A lone tryptophan sits among methionines, phenylalanines and arginines on one helical face of our target, a bacterial DUF5053 domain-containing protein. That face was the site for a series of variants of a 75-residue minibinder.

Target sequence: MTDELKNKIDEMVRNMHLLRTKEGSEVFDKLFAEARKQATTPEERREAGAYLRQQMKKWRKRPDVDIKKMISEVQDVVSLSYIAQEYFKKDRSWLYQRINGTLVNGKPATFTENELMILADSLKDIGLKISEISKSINQSL

Starting binder: SDELRGLLITAGFLFAAHLVLINPNPDPNVSEAEREEMVEQAIAYLREVAADRGEEVPESELREIAEAEVDKALQ

Backbone model:
Amino acid sequence: MTDELKNKIDEMVRNMHLLRTKEGSEVFDKLFAEARKQATTPEERREAGAYLRQQMKKWRKRPDVDIKKMISEVQDVVSLSYIAQEYFKKDRSWLYQRINGTLVNGKPATFTENELMILADSLKDIGLKISEISKSINQSL
Amino acid sequence: SDELRGLLITAGFLFAAHLVLINPNPDPNVSEAEREEMVEQAIAYLREVAADRGEEVPESELREIAEAEVDKALQ
């Protein structure tokens, strides 16, 4: 399997949260179509499929990570309602339940690995927006 | 729940994509028997994903999602 094909599969897994929207689904469909075209031999197809399956196994594992503790450091600065709505397309309740492990229909609410990646990306994006505003204010002095 | 259904759709498509990649026939002309086998494997995978989250999902819903995502990946 070529490095280009491996990188494309890594990109698919990294961006699987995009399947939640029409726009993102179209981007993801293009990534998959490109990967299919690059895997031209039966052996290369099997290698690519096995690699994708291996990365999906990582996705199924719930990280042993204390999200509640990590988020507690920024809760007063970052709007959970904003993150839930803009990045997950859910209400604040949905996100809060997963952070706290609240019972939903008798079962603890948890994050998948993909949902954790979305959460991390949201915090990164918000931090960048804050940084850009700081720069803009300085430029107005 | 809408969140669980979204998770199952995402997982279903990625699993179907994996099955399409390993298929020795690169042409989308997969036989109906091959398609049904892919659907059955996808159902089993989605059942595992739901179980990992402590959720019980009706088999008819798992099959509905599995069929849709396998068919999409075969396009």

Every structure described here, and every gain, loss or tie in binding, was a computational estimate rather than a measurement. Each mutant was made from the best design so far, the incumbent, and replaced it only by ranking higher.

## Mutant 1: G6R

Gly6 lay in the first helix of the starting binder, which could not be placed reliably on the target. With G6R, the predicted grip was no tighter or looser than before. The mutant had no dependable placement either, leaving no contacts to interpret, and the starting design remained the incumbent.

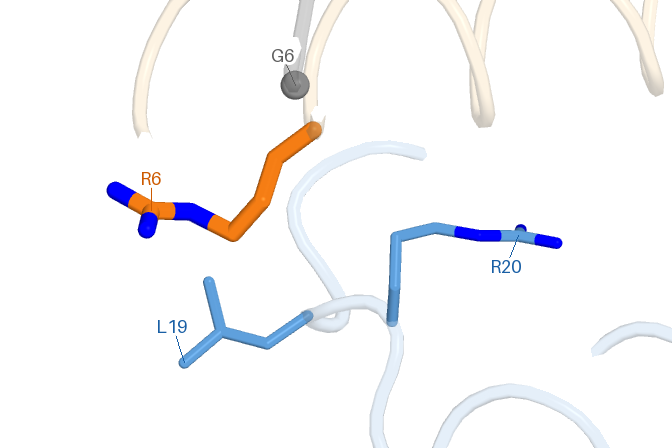
G6R, with the old residue in gray, the new side chain in orange and the target's Leu19 and Arg20 in blue. Only one of the repeated predictions is pictured each time, with dashes for its possible hydrogen bonds; some don't hold up in repeat predictions, and the text doesn't count them.

## Mutant 2: F13R

Binder Phe13, also in the first helix, had no contacts that could be trusted. F13R was predicted to bind better and became the incumbent.

The binder now took up a defined position. Arg13 lay against the target's Leu19 and Phe28, hydrogen-bonded to Ser25 and formed a salt bridge with Asp29. Arginine probably suited this mixed patch because its hydrocarbon stem could cover the greasy residues while its charged tip met polar partners that phenylalanine could not satisfy.

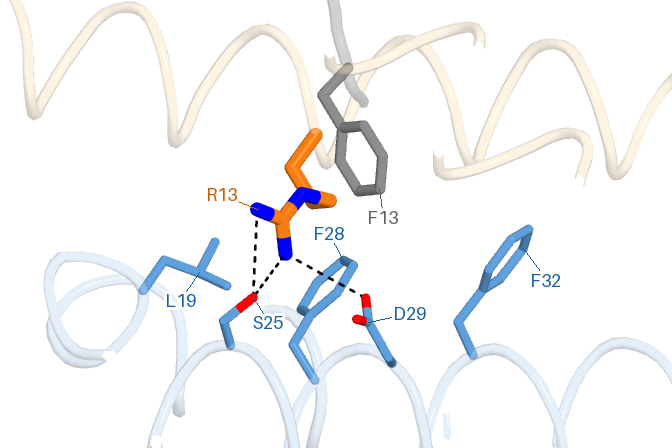
F13R with the target's Leu19, Ser25, Phe28, Asp29 and Phe32.

## Mutant 3: F15M

Phe15, in the binder's first helix, rested on target Met56. When F15M was introduced, the computed verdict was improvement, and the substitution was kept.

Met15 touched both Met56 and Arg53 of the target, while binder His18 gained contact with target Gly49. A flexible chain in place of a rigid ring may have let the helices settle together more comfortably.

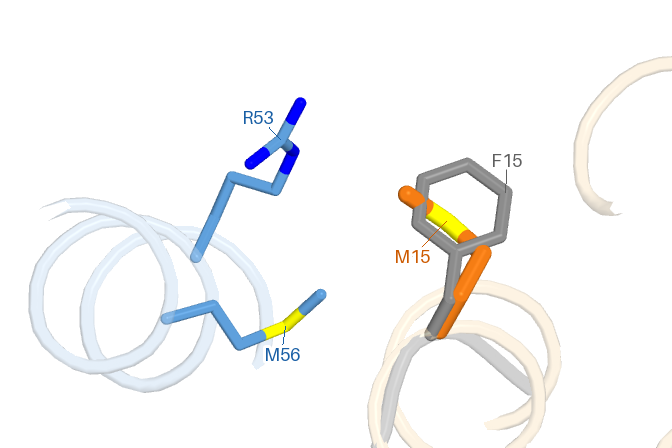
F15M beside target Arg53 and Met56, with the old binder laid onto the new pose.

## Mutant 4: N25D

Asn25 sat in a binder loop and made no lasting contact with the target. The modelled grip of N25D was about the same, so asparagine stayed.

Asp25 only grazed target Arg45, although binder Pro26 now leaned on that arginine. No salt bridge appeared, which may be why the new negative charge earned nothing.

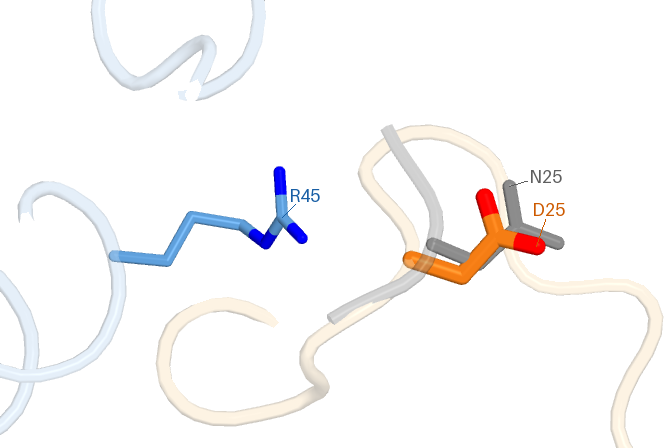
N25D near target Arg45.

## Mutant 5: V20M

Late in the binder's first helix, Val20 touched target Phe32 and Arg36, and its backbone hydrogen-bonded to Arg45. V20M was expected to bind worse and was dropped.

Met20 retained only Phe32. Binder Met15 also lost target Arg53, and binder Ala73 lost a backbone hydrogen bond to target Arg36. The longer side chain seems to have disturbed a fit that compact valine allowed.

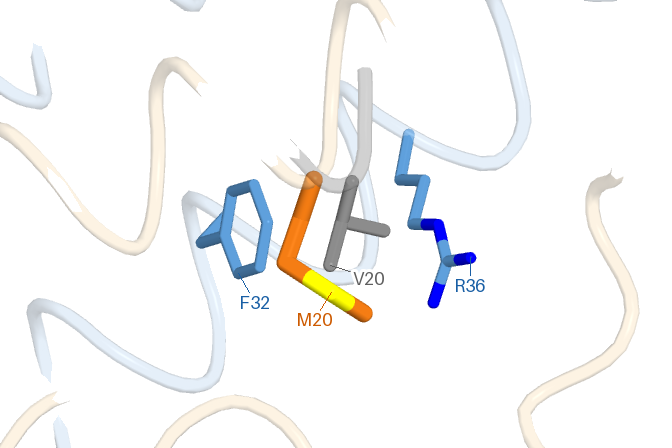
V20M with target Phe32 and Arg36.

## Mutant 6: A11W

Ala11, in the binder's first helix, touched only Trp59, the tryptophan of the target site. For A11W, the predicted verdict was stronger binding, making it the new incumbent.

Trp11 reached target Met16, Met56 and Arg60 as well as Trp59. Its broad ring probably filled space that alanine had left empty, outweighing the contacts lost between binder Leu7 and target Trp59 and between binder His18 and target Gly49. An unfavorable approach of binder Glu3 to target Glu115 also disappeared in this model.

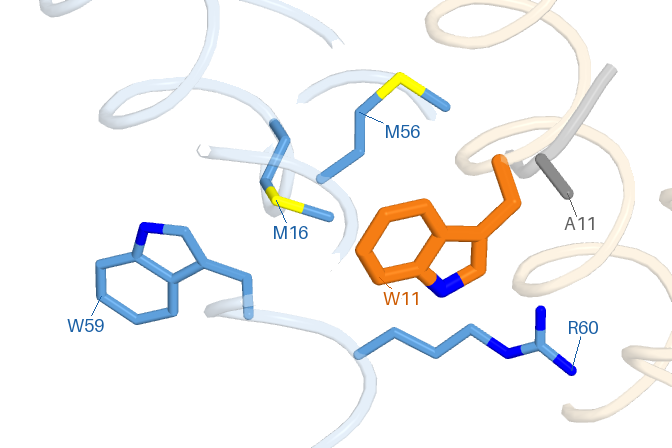
A11W among target Met16, Met56, Trp59 and Arg60.

## Mutant 7: D27P

Asp27, in the loop after the binder's first helix, had no regular partner on the target. The computed grip of D27P was tighter than before, and it was carried forward.

Pro27 settled against target Arg36, which lost its hydrogen bond to the backbone of binder Ala73, and binder Val49 gained contact with target Arg60. Proline restricts backbone motion, so it may have steadied the loop as well as adding a packing surface.

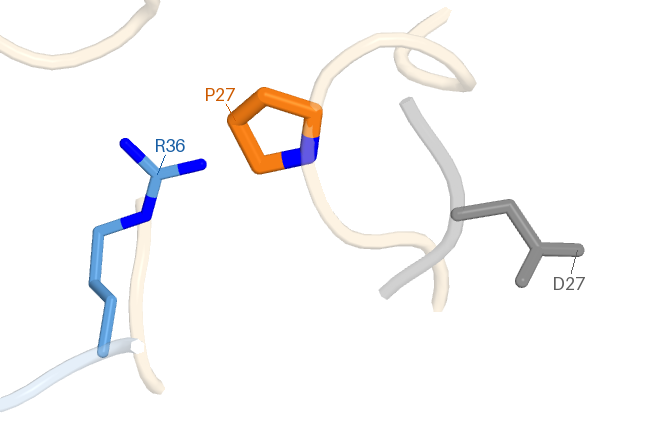
D27P beside target Arg36, with the old binder overlaid on the new pose.

## Mutant 8: L21K

Leu21, near the end of the binder's first helix, nestled against target Phe32, Ala48 and Gly49. Here was the deal with L21K: it was predicted to bind far worse, and leucine stayed.

The mutant no longer had a reliable position on the target. The likely cause was the cost of pushing a charged amine into a nonpolar hollow.

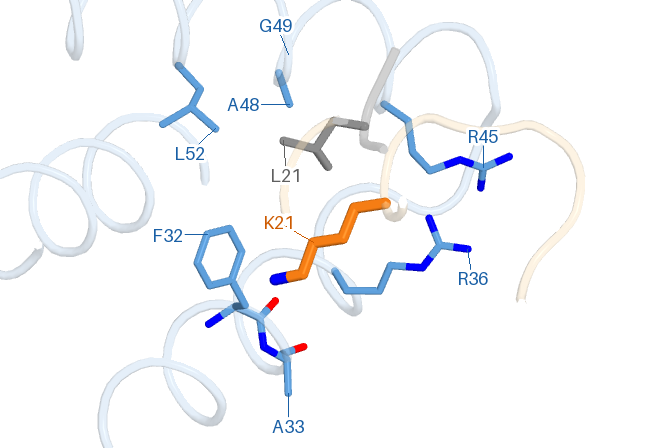
L21K with nearby target residues, including Phe32, Arg45, Ala48 and Gly49.

## Mutant 9: L7T

Leu7, early in the binder's first helix, by now only brushed target Glu113. With L7T, the computed verdict was no real change, and the incumbent stood. Thr7 made a similarly faint contact with target Arg20, suggesting that neither side chain contributed much.

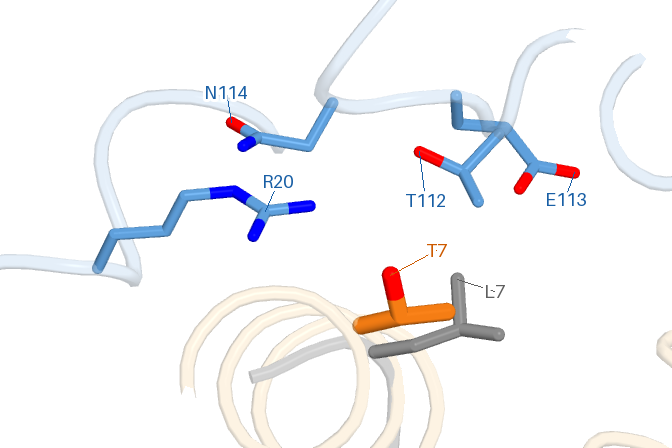
L7T with target Arg20, Thr112, Glu113 and Asn114.

## Mutant 10: L7Q

L7Q replaced the same leucine, at the fringe of target Glu113, with a longer polar side chain. The predicted grip was neither tighter nor looser, and the substitution was not kept. Gln7 just skimmed target Asn114, apparently too lightly to matter.

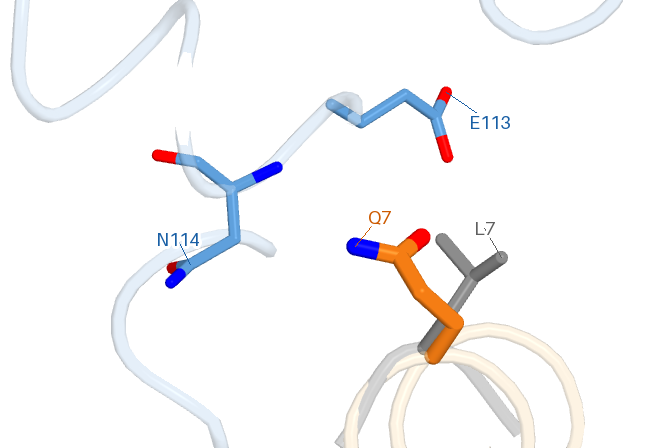
L7Q near target Glu113 and Asn114.

## Mutant 11: L14I

Midway along the binder's first helix, Leu14 lay against target Met16, Phe28 and Met56. L14I bound worse in the prediction and was set aside.

Ile14 kept those partners and added target Leu19, but binder Met15 and Val49 lost target Arg53 and Arg60, respectively. Binder Asp52 gained a salt bridge to target Arg62 while pressing against the like-charged Asp64. Isoleucine branches closer to the backbone than leucine, and that difference in shape may have shifted the surrounding interface.

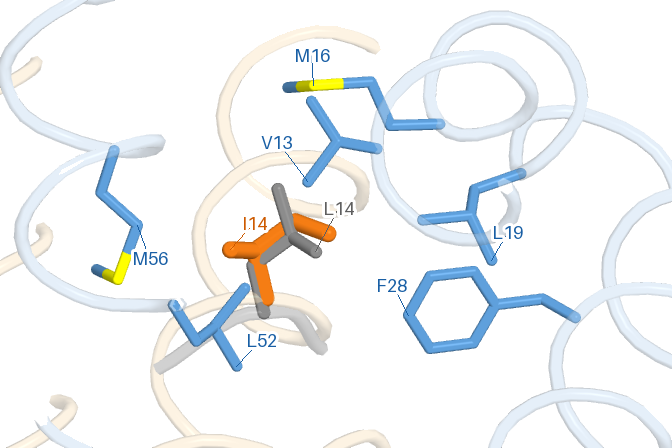
L14I among target residues including Met16, Leu19, Phe28 and Met56.

## Mutant 12: L21Q

L21Q put a neutral amide where binder Leu21 met target Phe32, Ala48 and Gly49. The modelled verdict was impairment, so the incumbent held.

Gln21 preserved those contacts, touched target Arg45 and hydrogen-bonded to its backbone. Binder Glu3 and Asp52 gained salt bridges to target Arg20 and Arg62, while binder Val49 lost target Arg60. The additions probably could not repay the cost of burying a polar group, though glutamine did less damage than charged lysine.

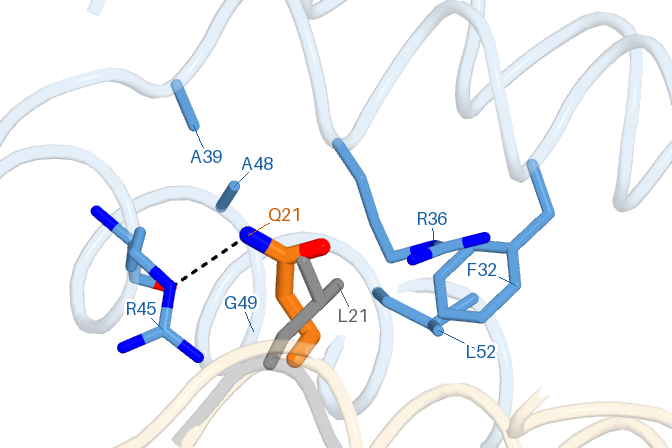
L21Q with target residues including Phe32, Arg45, Ala48 and Gly49.

## Mutant 13: E3Y

At the start of the binder's first helix, Glu3 made a backbone hydrogen bond with target Arg20, touched Thr112 and again sat near the like-charged Glu115. E3Y left the expected grip about where it was and was not adopted.

Tyr3 lay against target Arg20, and binder Val49 lost target Arg60. Relief from charge repulsion may have been offset by the contacts given up.

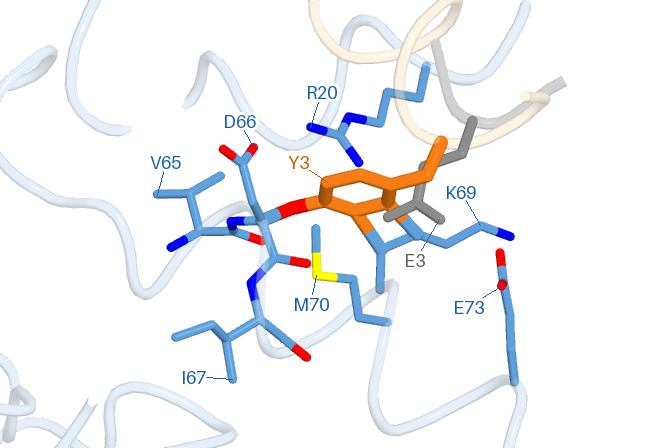
E3Y with target Arg20 and residues including Val65, Ile67 and Met70.

## Mutant 14: W11V

In the incumbent, binder Trp11 spanned target Met16, Met56, Trp59, Arg60 and Glu113. W11V was predicted to bind worse, so tryptophan stayed.

Val11 reached only Trp59. Binder Leu7 regained that same target residue, but binder Tyr45 and Val49 both lost target Arg60. Like alanine, valine appeared too small to bridge this part of the site.

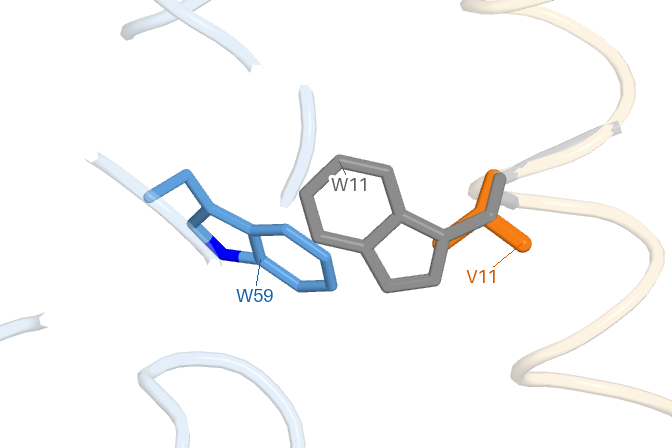
W11V beside target Trp59, with the old binder superimposed on the new pose.

## Mutant 15: A17L

Ala17, in the binder's first helix, held its methyl group against target Phe32. When A17L was introduced, the computed verdict was severe impairment, and it was rejected.

Leu17 touched target Phe28 as well as Phe32, and binder Tyr45 gained target Arg53. However, binder Arg13 lost target Ser25 and Phe28, and binder His18 lost target Leu52. The extra bulk probably crowded its neighbors out of position.

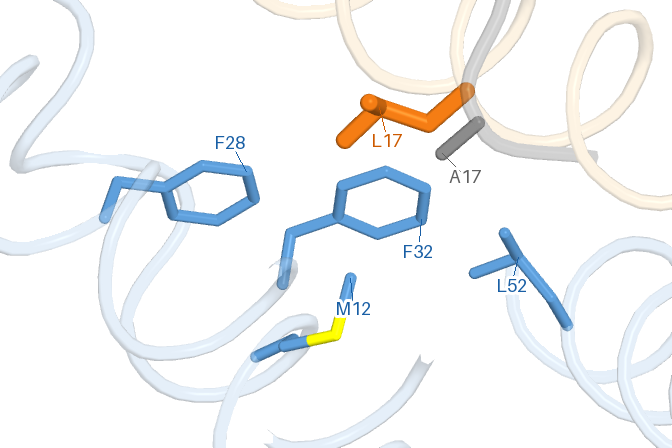
A17L among target Met12, Phe28, Phe32 and Leu52.

## Mutant 16: L7I

L7I swapped binder Leu7, with its glancing contact to target Glu113, for its isomer. The modelled grip was much as before, and the incumbent was unchanged.

Ile7 found no consistent partner, and binder Val49 lost target Arg60. The swap that had hurt at position 14 was tolerated here, presumably because this position lay at the rim of the interface.

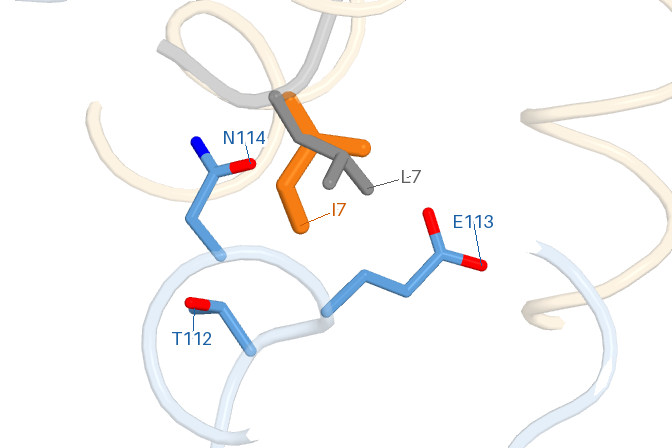
L7I near target Thr112, Glu113 and Asn114.

## Mutant 17: Y45D

From the binder's second helix, Tyr45 covered target Met56 and Arg60. Y45D was expected to bind far worse and was discarded.

Asp45 formed a salt bridge with Arg60 but gave up the ring's packing. Binder Val49 also lost that arginine, and binder Gln75 lost a backbone hydrogen bond to target Arg36. An ion pair was apparently a poor trade for an aromatic surface beside a methionine.

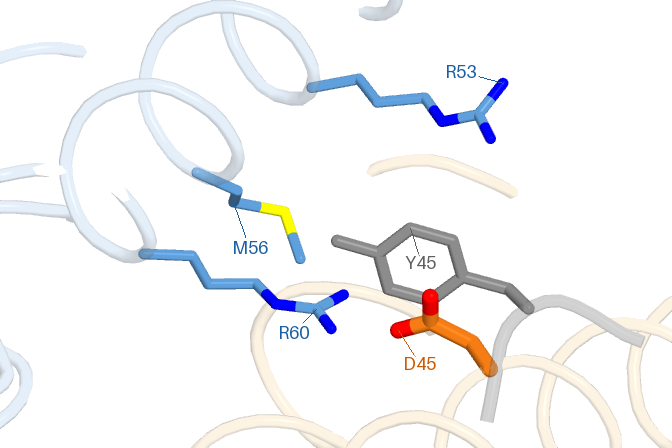
Y45D with target Arg53, Met56 and Arg60.

## Mutant 18: Y45T

Y45T replaced the same binder ring, lying over target Met56 and Arg60, with a small, uncharged side chain. The predicted verdict was weaker binding, and tyrosine was retained.

Thr45 made no sustained contact with the target. Binder Val49 again lost target Arg60, although binder Ala17 gained target Phe28. Losing the ring thus seemed costly in itself, and aspartate's charge may have added a further penalty.

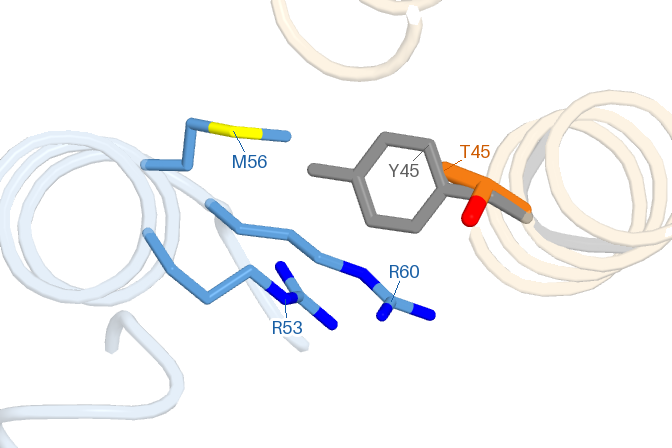
Y45T with target Arg53, Met56 and Arg60.

## What the target wants

The best design carried A11W/F13R/F15M/D27P. It was predicted to bind far better than the start, with a confidently modelled interface.

Final binder: SDELRGLLITWGRLMAAHLVLINPNPPPNVSEAEREEMVEQAIAYLREVAADRGEEVPESELREIAEAEVDKALQ

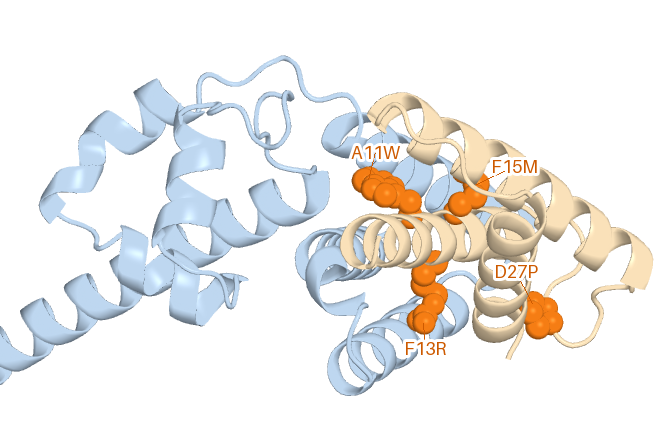
The final complex, with the target in pale blue, the binder in pale orange and the side chains that differ from the start as orange spheres.

The predictions favored a binder helix fitted closely to the target's nonpolar face. They preferred a large aromatic at binder position 11, reaching target Met16, Met56 and Trp59, and arginine at 13, where target Leu19 and Phe28 bordered Ser25 and Asp29. Leucine did best of the residues tried at 14 and 21, as did flexible methionine at 15, with small alanine at 17 and compact valine at 20 facing target Phe32. Beyond that helix, they favored proline at 27 against target Arg36 and tyrosine at 45 over target Met56 and Arg60.

The substitutions tried at binder positions 3, 7 and 25 made little predicted difference, and position 6 was tested only before the binder had a defined placement. The predictions argued against extra bulk at 17 or 20, branching near the backbone at 14, small side chains at 11 or 45, and polar groups at 21. Charge fared especially badly at 21 and 45, even when, at 45, it formed a salt bridge.